Substitutions in a minibinder against a halobacterial TrmB domain protein

The starting design was a helical minibinder of 88 residues that lay across strands and neighbouring loops of its target, the transcription regulator TrmB N-terminal domain-containing protein from Halobacteria. All structures and binding changes described here were computed, and none was confirmed by measurement.

Target sequence, possibly a single domain of the protein: MNDVNRDKKGQFESEHGATVETVFEAMEPMEPYTTGEIADMVDAPRRTVYNYLEELAGQGRVRKKKPEPRRAIWIRTI

Starting design: SPERRAFAASLEAAKAELRRMRRRGDMTPEGMANFLRELRAAVPPGDFLPIFAMAMKDLLAGVPDEAERRRIKQLNREMYARVEREAQ

The binder's third helix formed the centre of the interface. Its Leu49, Pro50, Phe52, Ala53 and Met54 covered a largely nonpolar patch built around the target's Met30, Pro32, Ile73 and Ile75, with salt bridges from binder Asp47 and Lys57 at either end. The first helix reached the target's Lys65, Pro67 and Pro69, while the fourth lay against the target's Glu28 and Met30. Each trial was made from and compared with the current lead, which at first was this design.

The first trial put tyrosine in place of the binder's Ala53, which rested against the target's Pro32 and Ile75. Binding was predicted to be much weaker, and the substitution was dropped. No reliable bound arrangement emerged, so the new contacts were unknown. The alanine probably occupied a space too shallow for an aromatic ring.

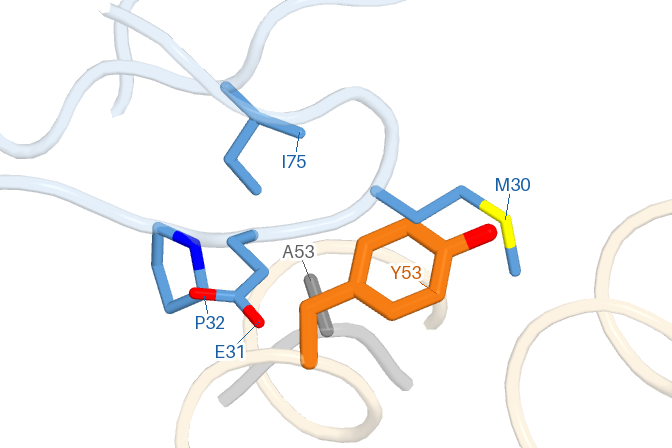
Tyrosine (orange) in place of binder Ala53 (gray), with the target's Met30, Glu31, Pro32 and Ile75 in blue. In every panel, a dashed line is a polar contact in that particular model; the discussion ignores those that don't recur across predictions.

The second trial put phenylalanine in place of binder Leu49, which touched the target's Met30, Arg63 and Ile75. This greatly destabilized the modelled complex, and leucine stayed. The variant could not be placed on the target with confidence. Both side chains are hydrophobic, which suggested that a rigid, larger ring fitted poorly where the branched leucine had sat.

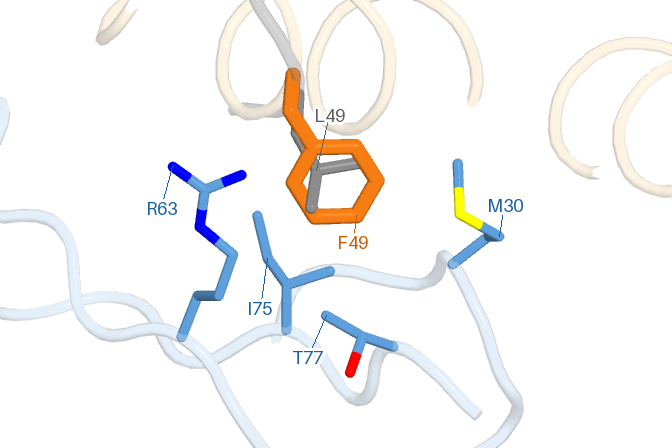
Phenylalanine in place of binder Leu49, beside the target's Met30, Arg63, Ile75 and Thr77.

The third trial changed the binder at four positions: tyrosine in place of Leu49, aspartate in place of Pro50, methionine in place of Ala53 and asparagine in place of Lys73. The first three original residues all touched the target's Ile75, and the lysine formed a salt bridge with the target's Glu28. Predicted affinity was far lower than that of the current lead, and the set was discarded. There was no dependable pose to inspect. Crowding and a charge beside nonpolar surface were plausible causes, but no single substitution could be blamed.

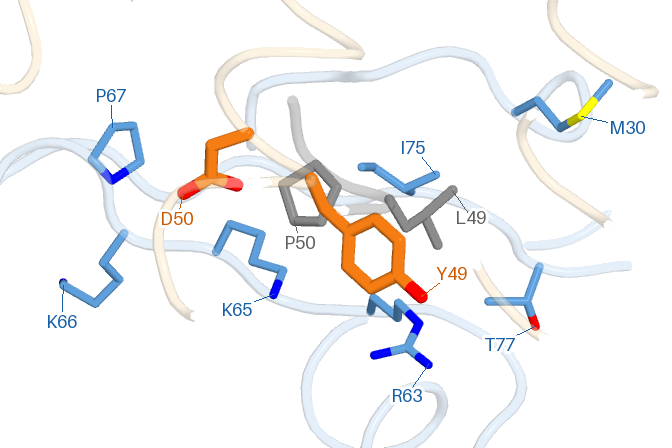
Aspartate in place of binder Pro50 and tyrosine in place of binder Leu49, with target residues including Met30, Arg63, Lys65 and Ile75.

The fourth trial put glutamine in place of binder Lys57, which lay on the target's Pro32 and paired with its Glu37. The prediction was that this likely favored complex formation, and the variant became the current lead. Glutamine gave up the salt bridge but stayed against target Pro32 and made a hydrogen bond to its backbone. An exposed salt bridge often contributes little, so a shorter, neutral side chain may have suited this loop better.

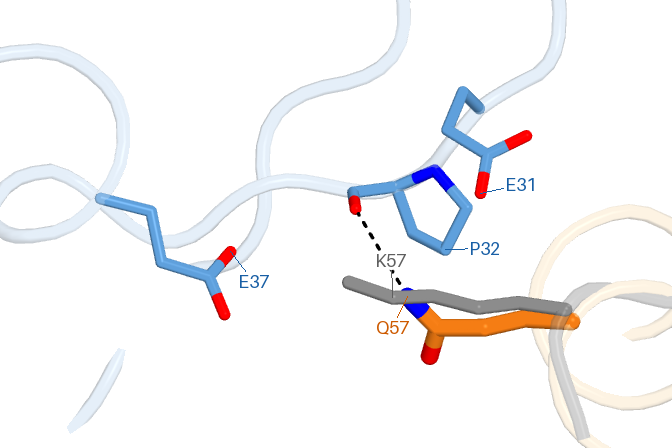
Glutamine in place of binder Lys57, near the target's Glu31, Pro32 and Glu37.

The fifth trial put tryptophan in place of Phe7, which reached from the binder's first helix to the target's Lys65 and Pro67. According to the model, this probably impaired recognition of the target, so phenylalanine was kept. Tryptophan touched the same residues. The contacts did not explain the loss, though the larger ring evidently found no new partner.

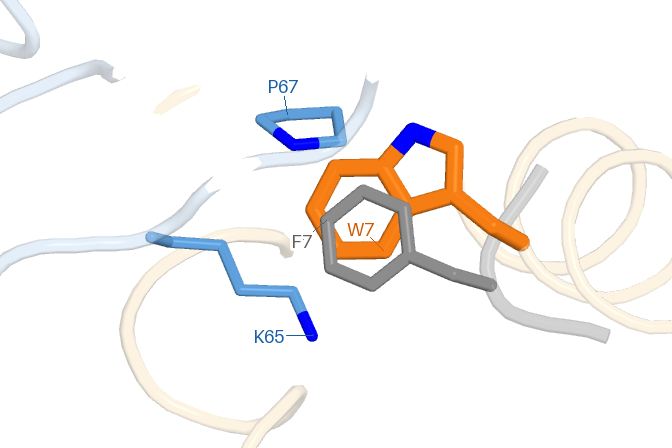
Tryptophan in place of binder Phe7, with the target's Lys65 and Pro67.

The sixth trial put phenylalanine in place of binder Arg77. That arginine had paired with target Glu28 in the starting design, but in the current lead it only grazed target Met30. The substitution had essentially no computed effect and was not adopted. The ring brushed the target's Pro29, Met30 and Ile78, and binder Gln57 gained a hydrogen bond to target Glu31. One marginal contact seemed to have replaced another.

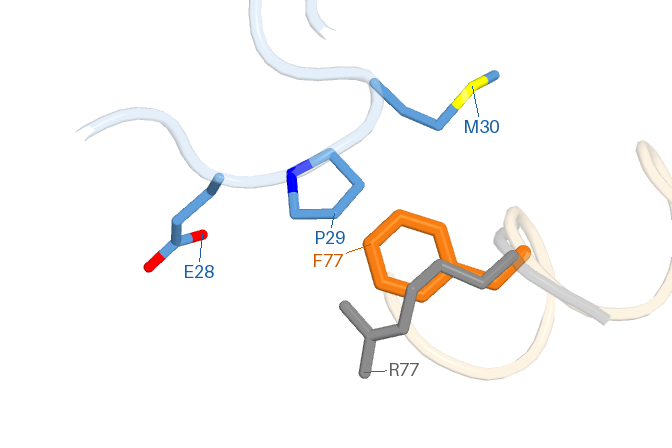
Phenylalanine in place of binder Arg77, near the target's Glu28, Pro29 and Met30.

The seventh trial put leucine in place of Tyr80, on the binder's fourth helix, where it leaned on the target's Met30. Predicted binding was much weaker, and tyrosine was retained. The model found no convincing placement for the variant. Methionine interacts well with aromatic faces, and the shorter leucine may have lacked both the reach and the flat surface to cover it.

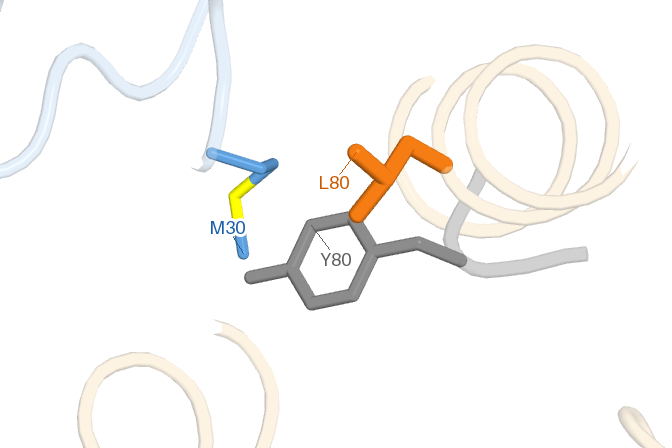
Leucine in place of binder Tyr80, with the target's Met30.

The eighth trial put tryptophan in place of binder Phe52, another ring in contact with the target's Met30. The change was computed to destabilize the complex severely, and the current lead stood. No trustworthy bound structure was obtained. Aromatic character alone was apparently insufficient, and the bulkier indole may have disturbed the fit around the methionine or between the binder's own helices.

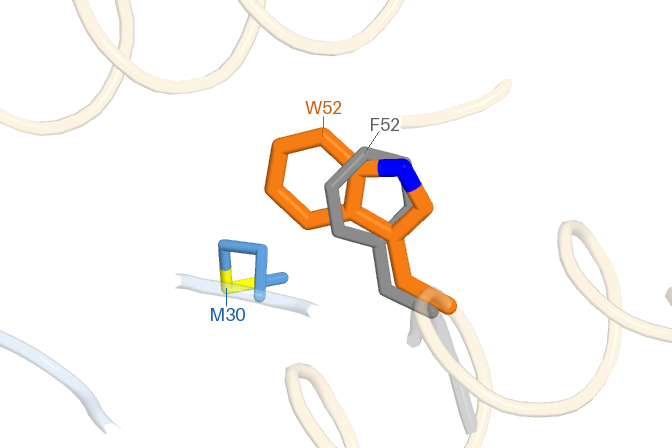
Tryptophan in place of binder Phe52, with the target's Met30.

The ninth trial put glutamine in place of Gly46, which lay early in the binder's third helix and had no lasting contact with the target. The variant's expected affinity was lower than the current lead's, so glycine remained. Glutamine made only glancing contact with the target's Arg63. This left the loss unexplained, although glycine may have allowed a closer approach or a more suitable backbone shape.

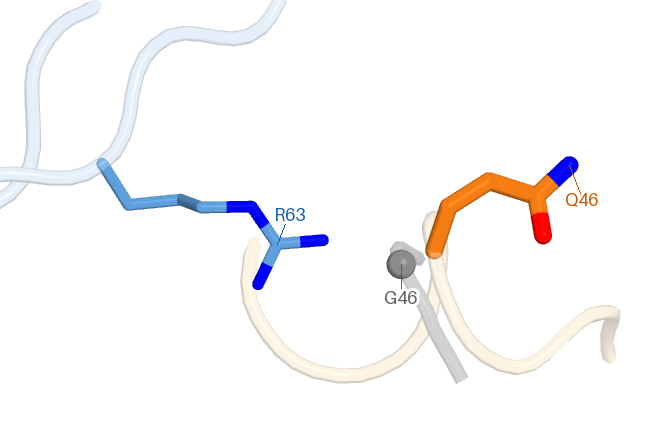
Glutamine in place of binder Gly46, near the target's Arg63.

The tenth trial put methionine in place of binder Arg4, which rested on the target's Pro69. In the prediction this likely disfavored complex formation, and it was not carried forward. Methionine lay against both Glu68 and Pro69 of the target, so touching more of the loop did not help. Removing a positive charge near the glutamate may have mattered in this version of the interface, but the contacts gave no clear cause.

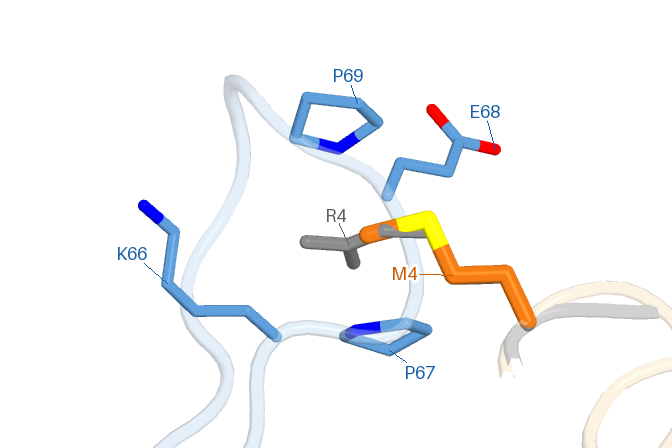
Methionine in place of binder Arg4, with the old binder laid onto the new pose beside the target's Lys66, Pro67, Glu68 and Pro69.

The eleventh trial put phenylalanine in place of binder Pro50, which sat against the target's Lys65 and Ile75. Per the model, this probably enhanced recognition of the target by a wide margin, and the variant, carrying Phe50 and Gln57, became the current lead. The ring spread over Arg63, Lys64, Lys65, Ile73 and Ile75 on the target's strands. It probably covered a surface, made of isoleucines and the hydrocarbon stems of basic residues, that proline had been too small to fill.

The rest of the interface shifted too. Binder Arg4 gained contact with target Glu68, while binder Ala53 and Met54 eased away from target Ile75 and Pro67, respectively. The salt bridge from binder Lys73 to target Glu28 was also lost.

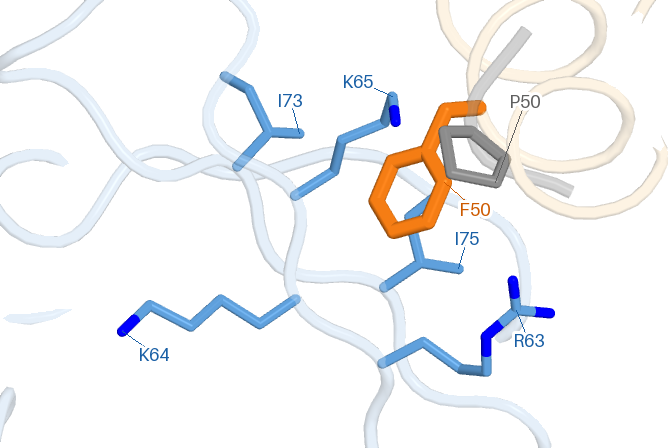
Phenylalanine in place of binder Pro50, with the target's Arg63, Lys64, Lys65, Ile73 and Ile75.

The twelfth trial put methionine in place of Glu84, a residue of the binder's fourth helix with no consistent target contact. No appreciable effect was predicted, and glutamate stayed. Methionine did not engage the target either, which probably accounted for the result. The salt bridge between binder Lys73 and target Glu28 returned without evident benefit.

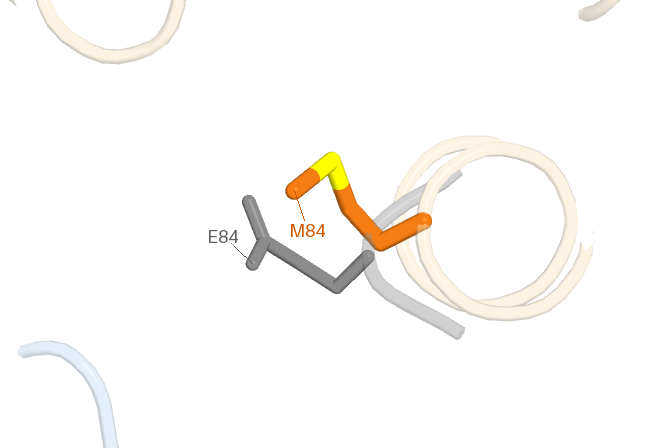
Methionine in place of binder Glu84, with no target residue close enough to be drawn.

The thirteenth trial put glutamate in place of binder Phe50, whose ring covered the target's Arg63 to Lys65, Ile73 and Ile75. Modelled binding was far weaker, and phenylalanine was kept. The variant had no credible pose. Although the nearby basic residues might have seemed to invite an acid, the result suggested that this site rewarded nonpolar coverage, and that a carboxylate was costly to bury against isoleucines.

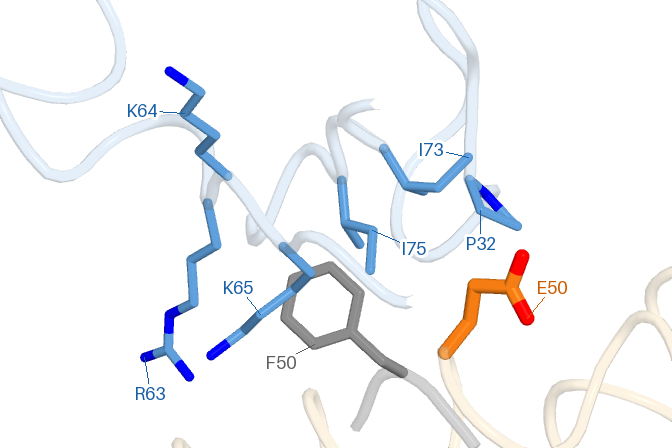
Glutamate in place of binder Phe50, with the target's Pro32, Arg63, Lys64, Lys65, Ile73 and Ile75.

The fourteenth trial combined four binder substitutions: glutamine in place of Ala42, proline in place of Gln57, glycine in place of Asn76 and asparagine in place of Met79. Of the old residues, only Gln57 had steadily engaged the target, lying on its Pro32 and hydrogen bonding to that residue's backbone and to target Glu31. The combination was predicted to be favorable, and all four substitutions passed into the current lead.

Binder Pro57 only skimmed target Pro32, and the other three new residues made no regular target contact. Elsewhere, binder Met54 regained target Pro67, binder Lys73 paired with target Glu31, and binder Arg77 hydrogen bonded to the backbone of target Pro29, while binder Ala53 loosened from target Pro32. Proline and glycine alter backbone preferences, so the helices may have settled differently, but the gain could not be assigned to any one substitution.

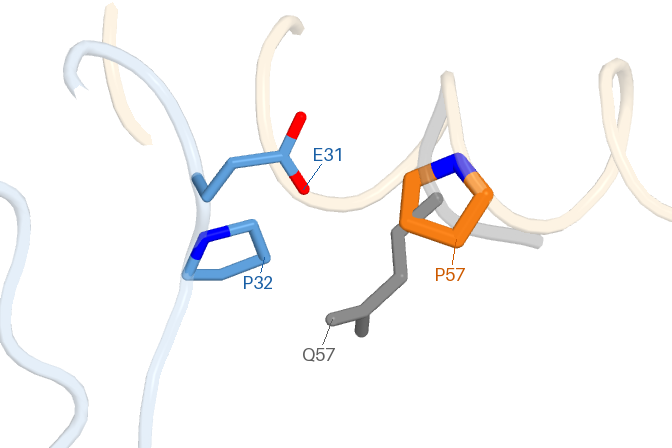
Proline in place of binder Gln57, with the target's Glu31 and Pro32.

The fifteenth trial gave the binder alanine in place of Arg4, glutamate in place of Leu49, proline in place of Glu66 and glutamate in place of Arg70. Binder Arg4 had hydrogen bonded to the backbone of target Pro67 and lain along target Glu68 and Pro69. The leucine had touched the target's Met30, Arg63 and Ile75, and the other two had no stable contacts with it. Computed affinity was far below that of the current lead, and none of the four was kept.

The alanine scarcely reached target Pro67. Binder Glu49 stayed against target Met30 and Ile75 and formed a salt bridge with target Arg63. Binder Phe52 lost its contact with target Met30, while binder Ala53 and Pro57 settled onto target Met30 and Pro32, respectively. A charge in the nonpolar patch may have cost more than the salt bridge returned, though the other substitutions could also have contributed.

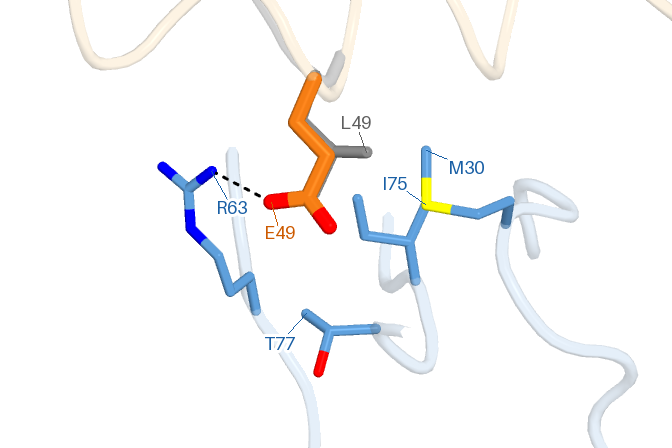
Glutamate in place of binder Leu49, with the target's Met30, Arg63, Ile75 and Thr77.

The sixteenth trial again put methionine in place of binder Arg4, which by then touched the target's Glu68 and Pro69 and bonded to the backbone of its Pro67. The calculation indicated that this likely left complex formation unaffected, and arginine remained. Methionine kept the packing and lost the hydrogen bond. The contacts did not show why a previously harmful substitution had become neutral, but the improved interface may have depended less on this edge.

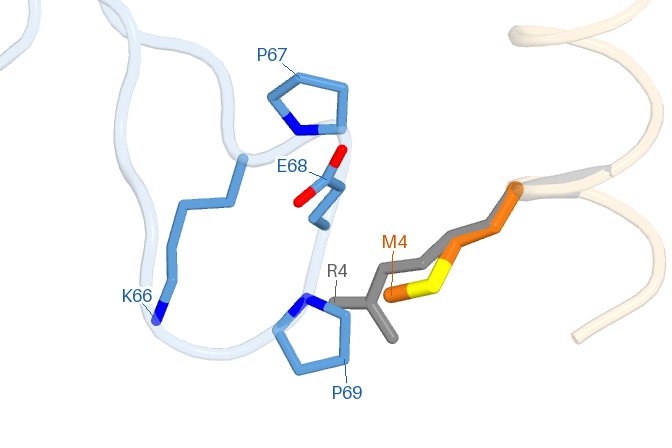
Methionine in place of binder Arg4, with the target's Lys66, Pro67, Glu68 and Pro69.

The seventeenth trial put serine in place of binder Ala53, which in the current lead made only light contact with the target's Met30, Pro32 and Ile75. By the model's estimate, recognition of the target was probably left intact, and alanine was retained. Serine hydrogen bonded to the backbone of target Met30, and binder Pro57 came to rest on target Pro32. A small side chain apparently fitted, with the new bond perhaps just repaying the cost of removing water from the hydroxyl.

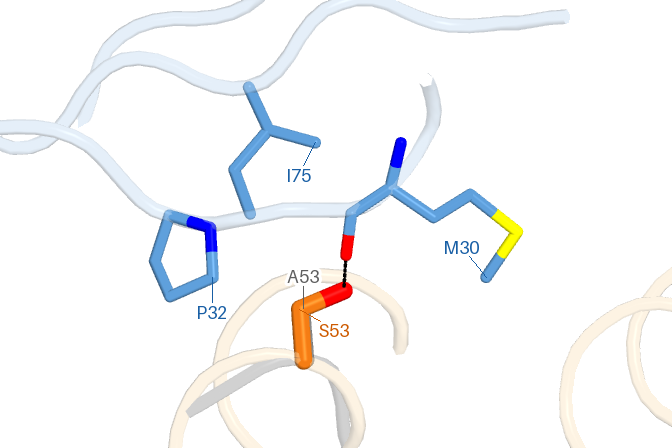
Serine in place of binder Ala53, with the target's Met30, Pro32 and Ile75.

The best design overall came from the fourteenth trial and was predicted to bind far better than the starting design, with a confidently modelled interface. It differed from the start by Gln42, Phe50, Pro57, Gly76 and Asn79.

Final design: SPERRAFAASLEAAKAELRRMRRRGDMTPEGMANFLRELRAQVPPGDFLFIFAMAMPDLLAGVPDEAERRRIKQLGRENYARVEREAQ

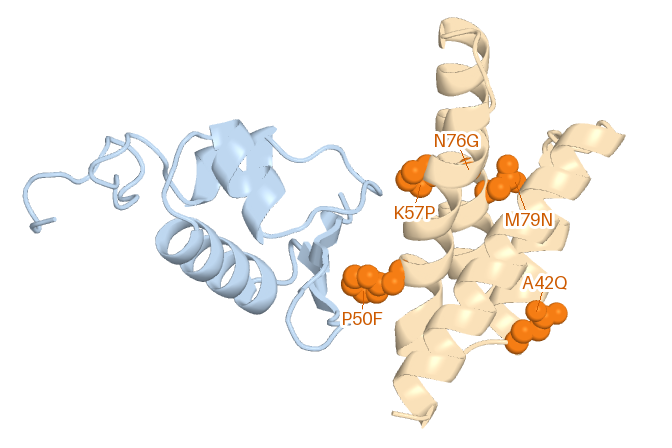
The whole final complex, with the target in pale blue, the binder in pale orange and the side chains that differ from the start as orange spheres.

Taken together, the predictions favored a closely fitted nonpolar face over the target's strands and its Met30 loop. The clearest single gain came from phenylalanine at binder position 50, spanning the target's Arg63 to Lys65, Ile73 and Ile75. Around target Met30 they favored leucine at binder position 49, phenylalanine at 52 and tyrosine at 80, with a small alanine or serine at 53. Binder Met54 covered target Pro32, Pro67 and Ile73, and binder Asp47 paired with target Lys65, but neither was varied.

At the binder's edges, the predictions preferred phenylalanine at position 7 and glycine at 46, whose backbone hydrogen bonded to target Arg63 in the final design. Arginine at 4 was at least as good as methionine. Glutamine did better than lysine at 57, while proline there was supported only as part of a combination. Binder Lys73 and Arg77 supplied polar contacts that shifted between designs and seemed less decisive. The predictions argued against larger rings at binder positions 7, 49 and 52, bulk at 53 and leucine at 80. They also disfavored an acid at 50, and possibly at 49, despite the target's positive charges close by.